# An antibody Fv against Cas2

The target is the CRISPR-associated protein Cas2 from Rhizobiaceae, possibly just one domain of it.

Target sequence: MPPFILTFELVKKESAPLYRPLFRDLMRHGAHKYQLSCWLVNVANTAAEVHDYYQRFLLENDRLMVSELTHNHKHERYHKDTDSWIEANPPFR

Starting design: VH: EVQLVESGGGLVQPGGSLRLSCAASGFTISDHYMHWVRQAPGKGLEWVAVVAADLGITNYADSVKGRFTISADTSKNTAYLQMNSLRAEDTAVYYCSREDIEMLGKLVYWGQGTLVTVSS VL: DIQMTQSPSSLSASVGDRVTITCRASQDTSYLFAWYQQKPGKAPKLLIYSASTLQSGVPSRFSGSRSGTDFTLTISSLQPEDFATYYCQQVSFSSQIYTFGQGTKVEIK

In silico complex, binder last:
Amino acid sequence: MPPFILTFELVKKESAPLYRPLFRDLMRHGAHKYQLSCWLVNVANTAAEVHDYYQRFLLENDRLMVSELTHNHKHERYHKDTDSWIEANPPFR
Amino acid sequence: EVQLVESGGGLVQPGGSLRLSCAASGFTISDHYMHWVRQAPGKGLEWVAVVAADLGITNYADSVKGRFTISADTSKNTAYLQMNSLRAEDTAVYYCSREDIEMLGKLVYWGQGTLVTVSS
Amino acid sequence: DIQMTQSPSSLSASVGDRVTITCRASQDTSYLFAWYQQKPGKAPKLLIYSASTLQSGVPSRFSGSRSGTDFTLTISSLQPEDFATYYCQQVSFSSQIYTFGQGTKVEIK
Repeated sequence: MPPFILTFELVKKESAPLYRPLFRDLMRHGAHKYQLSCWLVNVANTAAEVHDYYQRFLLENDRLMVSELTHNHKHERYHKDTDSWIEANPPFR
Repeated sequence: EVQLVESGGGLVQPGGSLRLSCAASGFTISDHYMHWVRQAPGKGLEWVAVVAADLGITNYADSVKGRFTISADTSKNTAYLQMNSLRAEDTAVYYCSREDIEMLGKLVYWGQGTLVTVSS
Repeated sequence: DIQMTQSPSSLSASVGDRVTITCRASQDTSYLFAWYQQKPGKAPKLLIYSASTLQSGVPSRFSGSRSGTDFTLTISSLQPEDFATYYCQQVSFSSQIYTFGQGTKVEIK
């Protein structure tokens, strides 16, 4: 199953209680936060399904983009856990 | 191994109440979306309710709103369906089900069901 | 309120036949969509999710496809153990409501 990049811009602070279900749900699916408002999640769905699933935790003016992570990517200066997460959840292509 | 065991079904009169239990093993119930799905004799599947206790989420089918309450008890690792104001049309096998963590929104794990009969 | 219209309601076929079951959702939204198999006296079993992806352990004779709001389950070469009732299912994420089709009973001649 392919890994996905989730990026969002929240109109309220991430600490606002209304977003707690978003972050708890990401955590239960083994998602990994690699930057502010940027997560990796590895689920057996399409990008559209992942987008529509997480949209339900967001406010009307929140922004969300979901894209498949491929081998054609580069990252530097991330937490040590990011490299381990990608190794455990490798891209398809 | 994920296992779900429903219990608490039986014969009850119209207007009565019954509480179904879904005992879970192999996972922590409050970390997951738990569902009740029912099937009247000789009929198709009907979704009844969902709970995600750690998220504070519940929802119900229109046919049971106001009469049924779904809940989860982490200390007993058990989900419940409190059924009040029971009617003949509530007669069904009631299944407990859990969503998968690798497949968003899909009911992968099921118990074997418990029969509820609402009859005079 | 999403409705799932499944057809046919029942069918009879011989071992080795190709069987096709269809399901139509009443709304054109992005879906989580699945097919379930249920044998008499047993709980439902997930066969296909995301329209075309087989659940682990499901034989390759099962396949799924999607065209818009139309979803199709195909059994390429029907086997005796495929005698069952098949249900499509859709989820509305905004309302957290799950909807099943009415079922298709497959009988082996």

All structures and outcomes here reflect a computational model's view of the interface, and none is a laboratory measurement. Numbering is sequential along each chain. H: and L: mark the antibody's heavy and light chains, and unprefixed residues belong to the target.

The starting design sits on a mostly helical surface. H:D31, H:Y33, H:D54 and H:L55 gather around R28. CDR-H3 reaches the loop at V43 to N45, with H:L104 lying among H29, V43, N45, V50 and Y53. The light chain meets the helix carrying E49, D52, Y53 and R56. Each mutant is built from the running best and compared with it.

## The heavy-chain loops and the R28 helix

The first mutant has I to H at position H:101 and E to W at position H:102, and predicted binding is much weaker. Originally, the backbone of H:I101 hydrogen-bonds to H29, while H:E102 rests against M1 and pairs backbone to backbone with A44. The mutant has no reliable placement. Bulky rings may disturb these backbone bonds, though either replacement could be responsible.

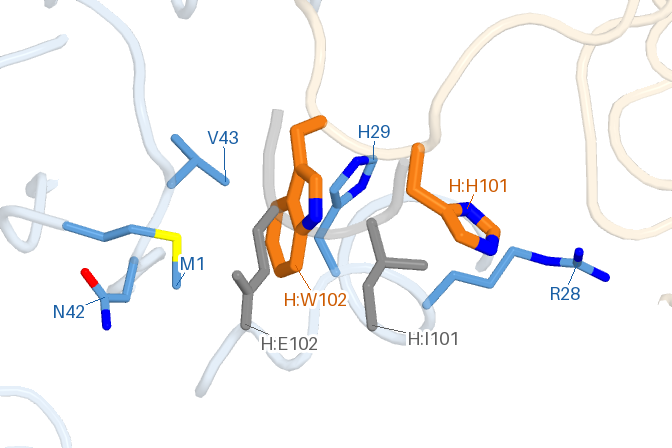
H:I101H and H:E102W near M1, R28, H29 and V43, with old side chains gray, new ones orange and target residues blue. Dashes in these pictures mark polar contacts in a single prediction; some don't hold up in repeat predictions, and the text doesn't count them.

D to W at position H:31 together with L to W at position H:55 is predicted to be very harmful. H:D31 offers R28 a backbone hydrogen bond, and H:L55 lies against P21, R24 and R28. With both tryptophans, the model cannot settle on a pose, perhaps because they crowd the helix and remove an acid near its arginines.

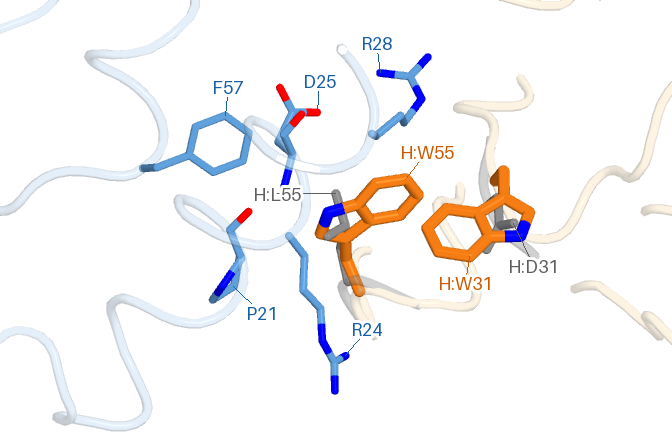
H:D31W and H:L55W beside P21, R24, D25 and R28.

With D to Y at position H:31 and A to Q at position H:52, predicted affinity is lower. The antibody shifts to a different pose. H:Y31 trades the bond to R28 for one to R20 and leans on R20, P21 and R24. H:Q52 meets P21, whereas the alanine only grazed R28. These new contacts apparently do not make up for the original arrangement.

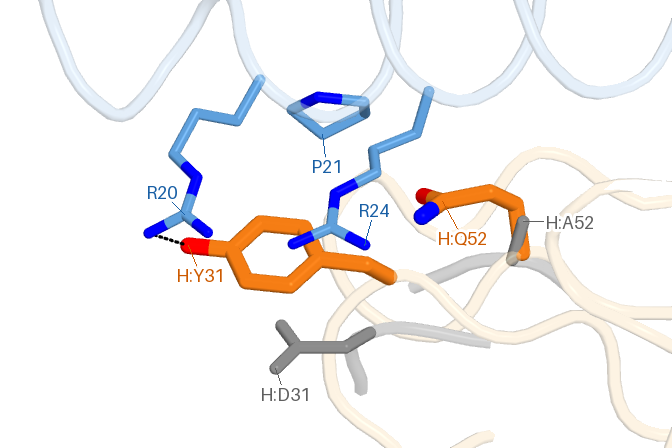
H:D31Y and H:A52Q near R20, P21 and R24, with the old binder overlaid on the new pose.

Y to N at position H:33 plus L to S at position H:104 makes predicted binding far weaker. The tyrosine hydrogen-bonds to D25 and R56 and lies against R28 and R56, while the leucine fills the largely hydrophobic patch around V43, V50 and Y53. No dependable pose remains. Small polar side chains probably leave both sites underfilled, but their separate costs are unknown.

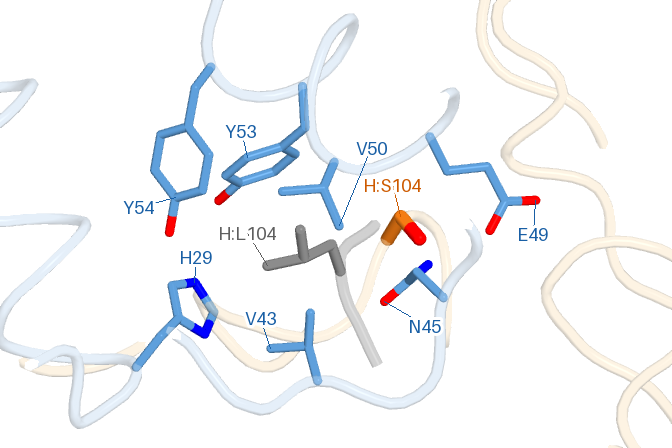
H:L104S near H29, V43, V50 and Y53, with the mutant overlaid on the earlier pose.

Combining D to N at position H:54 with S to L at position L:50 is predicted to be harmful. H:D54 forms a salt bridge with R28, and L:S50 hydrogen-bonds to E49. The mutant's placement is uncertain, but asparagine lacks the charge for the first interaction and leucine lacks the hydroxyl for the second.

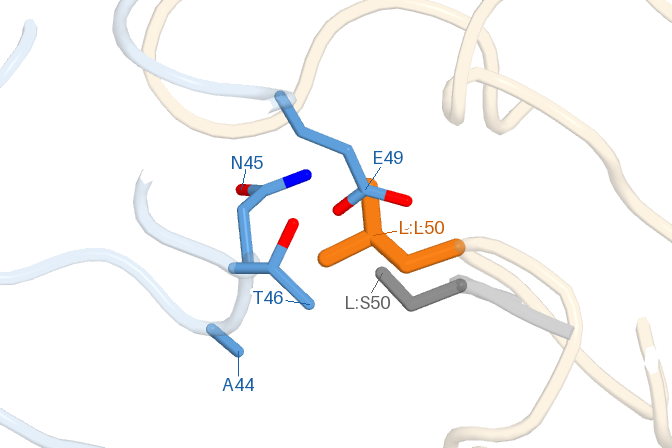
L:S50L near T46 and E49, with the mutant overlaid on the earlier pose.

## CDR-H3, H29 and the A44 loop

M to G at position H:103 gives much lower predicted affinity. The methionine only brushes A44 and N45, yet the mutant has no trustworthy pose, so direct contacts hardly explain the loss. Glycine may loosen the loop that positions H:E102 and H:L104.

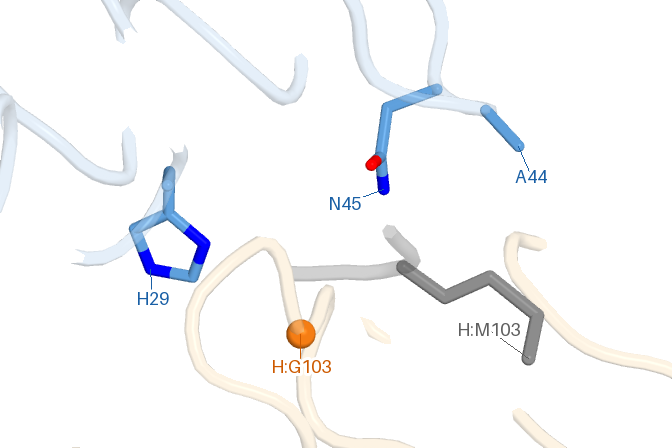
H:M103G near H29, A44 and N45, with the mutant overlaid on the earlier pose.

D to S at position H:100 with I to L at position H:101 is predicted to be very helpful. Position H:100 stays in slight contact with H29. H:L101 lightly touches R28, H29 and V43, without the earlier backbone bond to H29, and H:D54 gains a salt bridge with R24. These modest changes do not fully explain the gain, and neither replacement can be credited alone. Both are carried forward in the new running best.

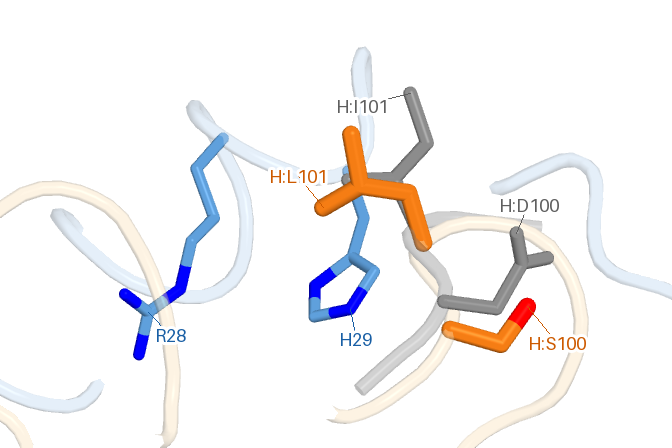
H:D100S and H:I101L beside R28 and H29.

After E to F at position H:102, predicted binding is much weaker. The glutamate lies against M1 and pairs with the A44 backbone, whereas the phenylalanine mutant cannot be placed with confidence. Along with the earlier tryptophan, this suggests that an aromatic ring suits the position poorly, whether through bulk or loss of charge.

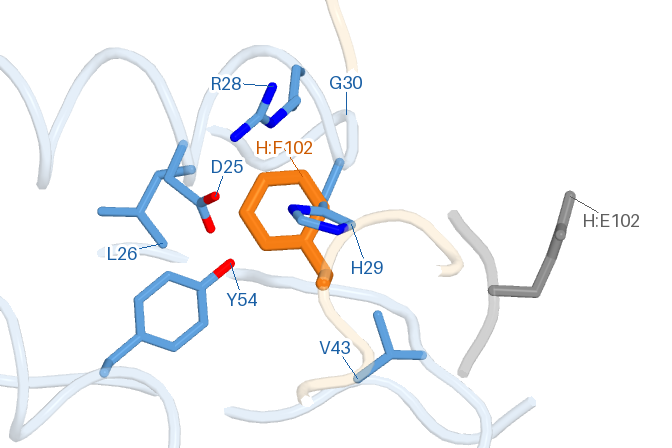
H:E102F near R28, H29, V43 and Y54, with the mutant overlaid on the earlier pose.

## CDR-H2 and the light chain near E49

The pairing of D to G at position H:54 and I to E at position H:57 lowers predicted affinity sharply. The aspartate's salt bridges with R24 and R28 give way to a faint contact with R24, and H:L55 loses contact with R28. H:E57 meets P21, where the isoleucine grazed F57. The new acid does not restore the bridges, suggesting that the placement of the charge matters.

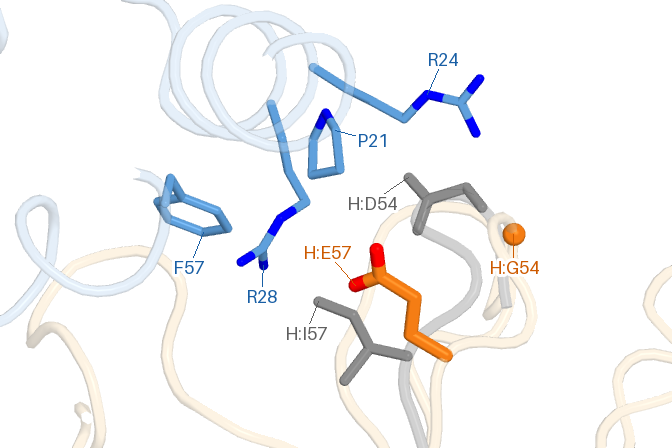
H:D54G and H:I57E among P21, R24, R28 and F57.

L to M at position L:32 leaves predicted affinity about the same. Both flexible, nonpolar side chains rest against E49. Elsewhere, H:Y33 gains contact with Y53 and H:L55 with D25, while the H:D54 bridge to R28 and the L:Y31 contact with A48 disappear. The changes seem to balance, and leucine stays.

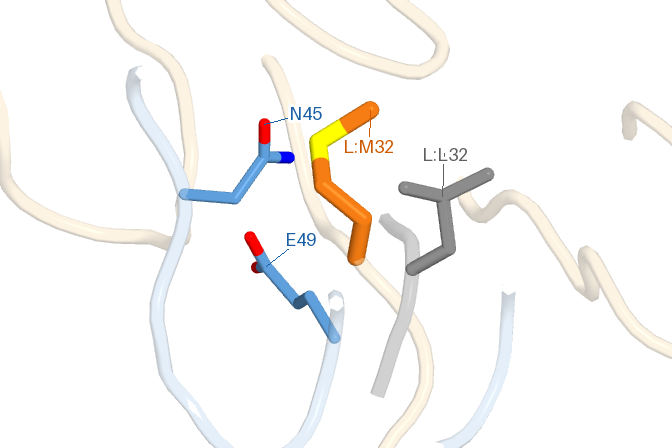
L:L32M beside N45 and E49.

For L to Q at position H:101 with S to R at position L:30, predicted binding is weaker. Glutamine exchanges the leucine's light contacts for a hydrogen bond to the R28 backbone, and arginine lies against D52, which serine scarcely reached. However, H:D54 loses its bridge to R24, H:L55 leaves P21 and L:Y31 leaves A48. These losses may outweigh the local gains.

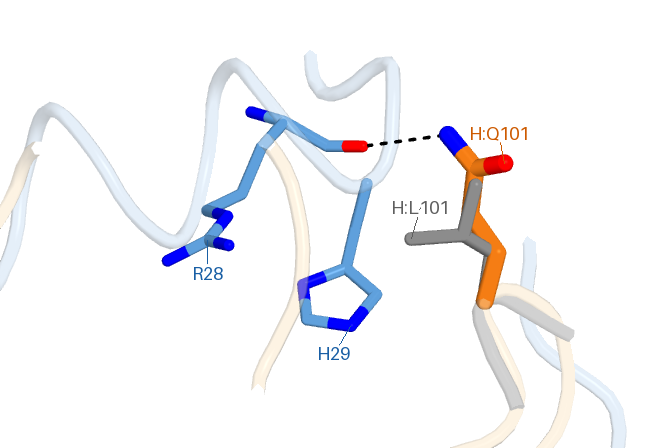
H:L101Q beside R28 and H29.

S to G at position L:50 is predicted to be harmless, with no clear benefit. In the running best, serine only skims T46 and E49, and glycine bonds to E49 through its backbone. The hydroxyl thus appears dispensable, but the replacement is not kept.

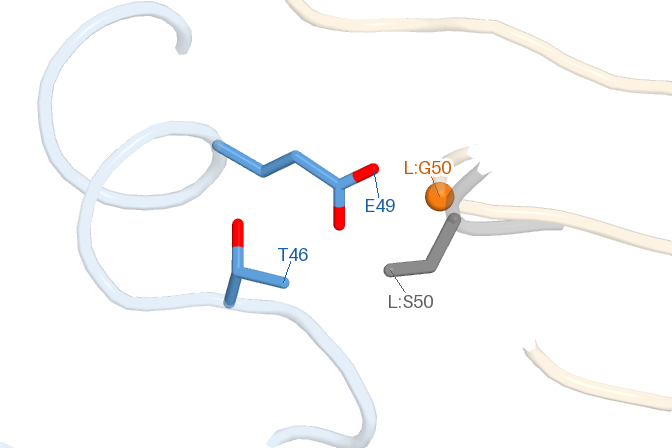
L:S50G beside T46 and E49.

Y to G at position H:33 alongside L to H at position L:32 produces far lower predicted affinity. The tyrosine bonds to D25 and lies against R28 and R56, and the leucine covers E49. The mutant finds no convincing pose. Losing the ring is a plausible cause, as with asparagine earlier, though both mutants carry a second replacement.

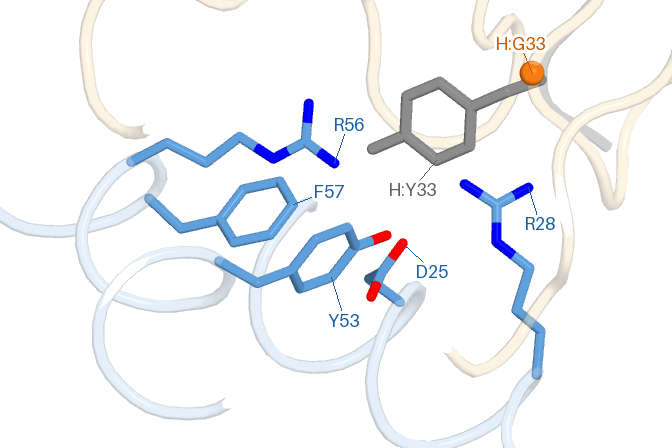
H:Y33G near D25, R28, Y53 and R56, with the mutant overlaid on the earlier pose.

A to K at position H:52 plus L to Y at position L:32 is predicted to be strongly harmful. L:Y32 keeps the contact with E49 and adds a backbone hydrogen bond, but H:K52 puts a positive charge near R28, which alanine merely grazed. H:D31 swaps its backbone bond to R28 for a salt bridge, H:L55 loses R28, and H:D54 loses its bridge to R24. Charge repulsion is a likely contributor, although the lysine is not tested alone.

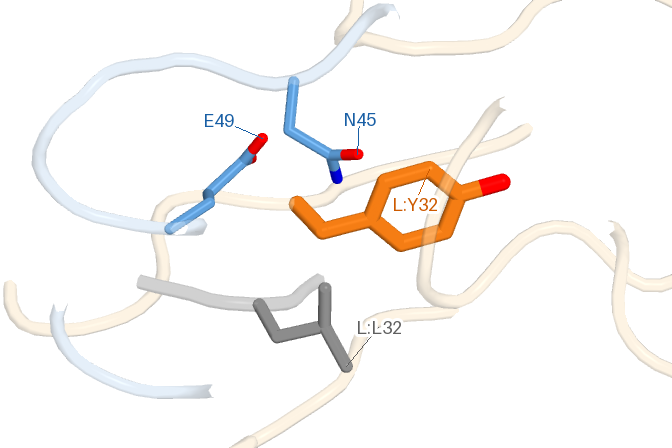
L:L32Y beside N45 and E49.

## The light chain at D52, Y53 and R56

With F to K at position L:93, predicted binding is much stronger. Phenylalanine lies across D52, Y53 and R56, while lysine contacts only D52. L:L32 now reaches D52 and Y53, and L:Y98 hydrogen-bonds to R56, although H:D54 loses its bridge to R24. Removing the ring may let these light-chain neighbors settle closer. Lysine's charge may also suit D52, though no salt bridge is modelled. This mutant becomes the running best.

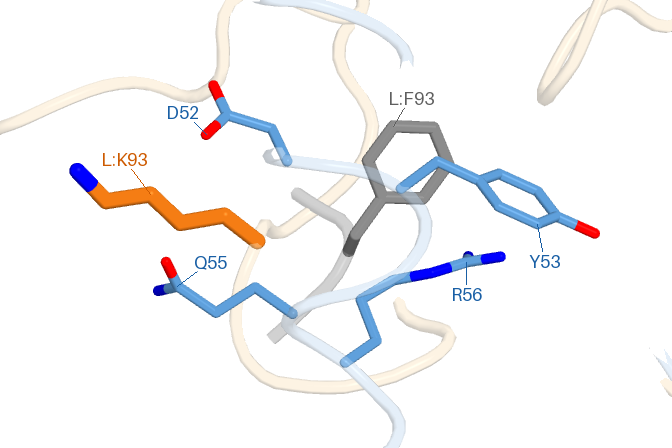
L:F93K near D52, Y53, Q55 and R56.

L to V at position L:32 makes predicted affinity much lower. Leucine now spans E49, D52 and Y53, and the valine mutant has no reliable pose. Since methionine is tolerated in the earlier background, the shorter, branched valine may simply lack the reach.

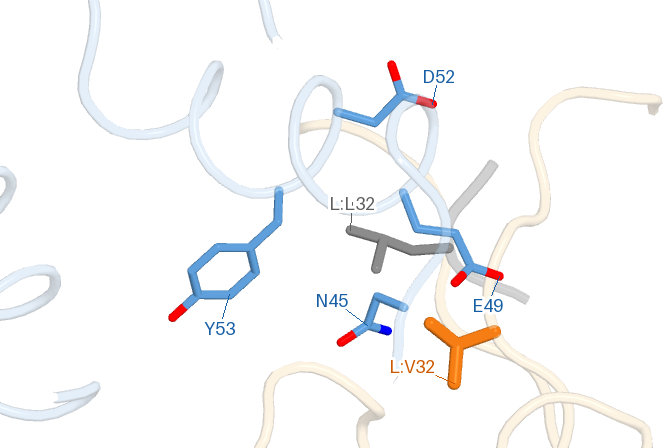
L:L32V near N45, E49, D52 and Y53.

## What the target wants

The best design overall carries D to S at position H:100, I to L at position H:101 and F to K at position L:93. Its interface is modelled with confidence, and its predicted binding is much stronger than that of the starting design.

Final design: VH: EVQLVESGGGLVQPGGSLRLSCAASGFTISDHYMHWVRQAPGKGLEWVAVVAADLGITNYADSVKGRFTISADTSKNTAYLQMNSLRAEDTAVYYCSRESLEMLGKLVYWGQGTLVTVSS VL: DIQMTQSPSSLSASVGDRVTITCRASQDTSYLFAWYQQKPGKAPKLLIYSASTLQSGVPSRFSGSRSGTDFTLTISSLQPEDFATYYCQQVSKSSQIYTFGQGTKVEIK

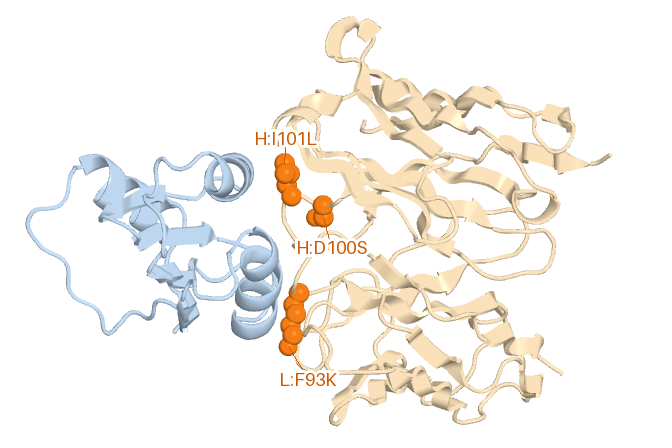
The final complex, with the target pale blue, the binder pale orange and the side chains that differ from the start as orange spheres.

Around R24, D25 and R28, the predictions favor acids at H:31 and H:54, tyrosine at H:33, leucine at H:55 and a small residue at H:52. In CDR-H3, they favor serine and leucine together at H:100 and H:101, glutamate at H:102 by the A44 backbone, methionine at H:103, and leucine at H:104 for the patch around V43, V50 and Y53. Many of these preferences rest on paired replacements.

Along the E49 to R56 helix, the predictions favor a long nonpolar side chain at L:32 and lysine over phenylalanine at L:93, while L:50 accepts serine or glycine. The final model also has H:K106 forming a salt bridge with E49, L:Y31 against A48 and E49, and L:V91 and L:Y98 at R56, all positions left unvaried.

The predictions argue against an aromatic ring at H:102, glycine at H:103 and valine at L:32. Less directly, they disfavor added bulk or positive charge beside R28, loss of the acid at H:54, and smaller side chains at H:33 or H:104.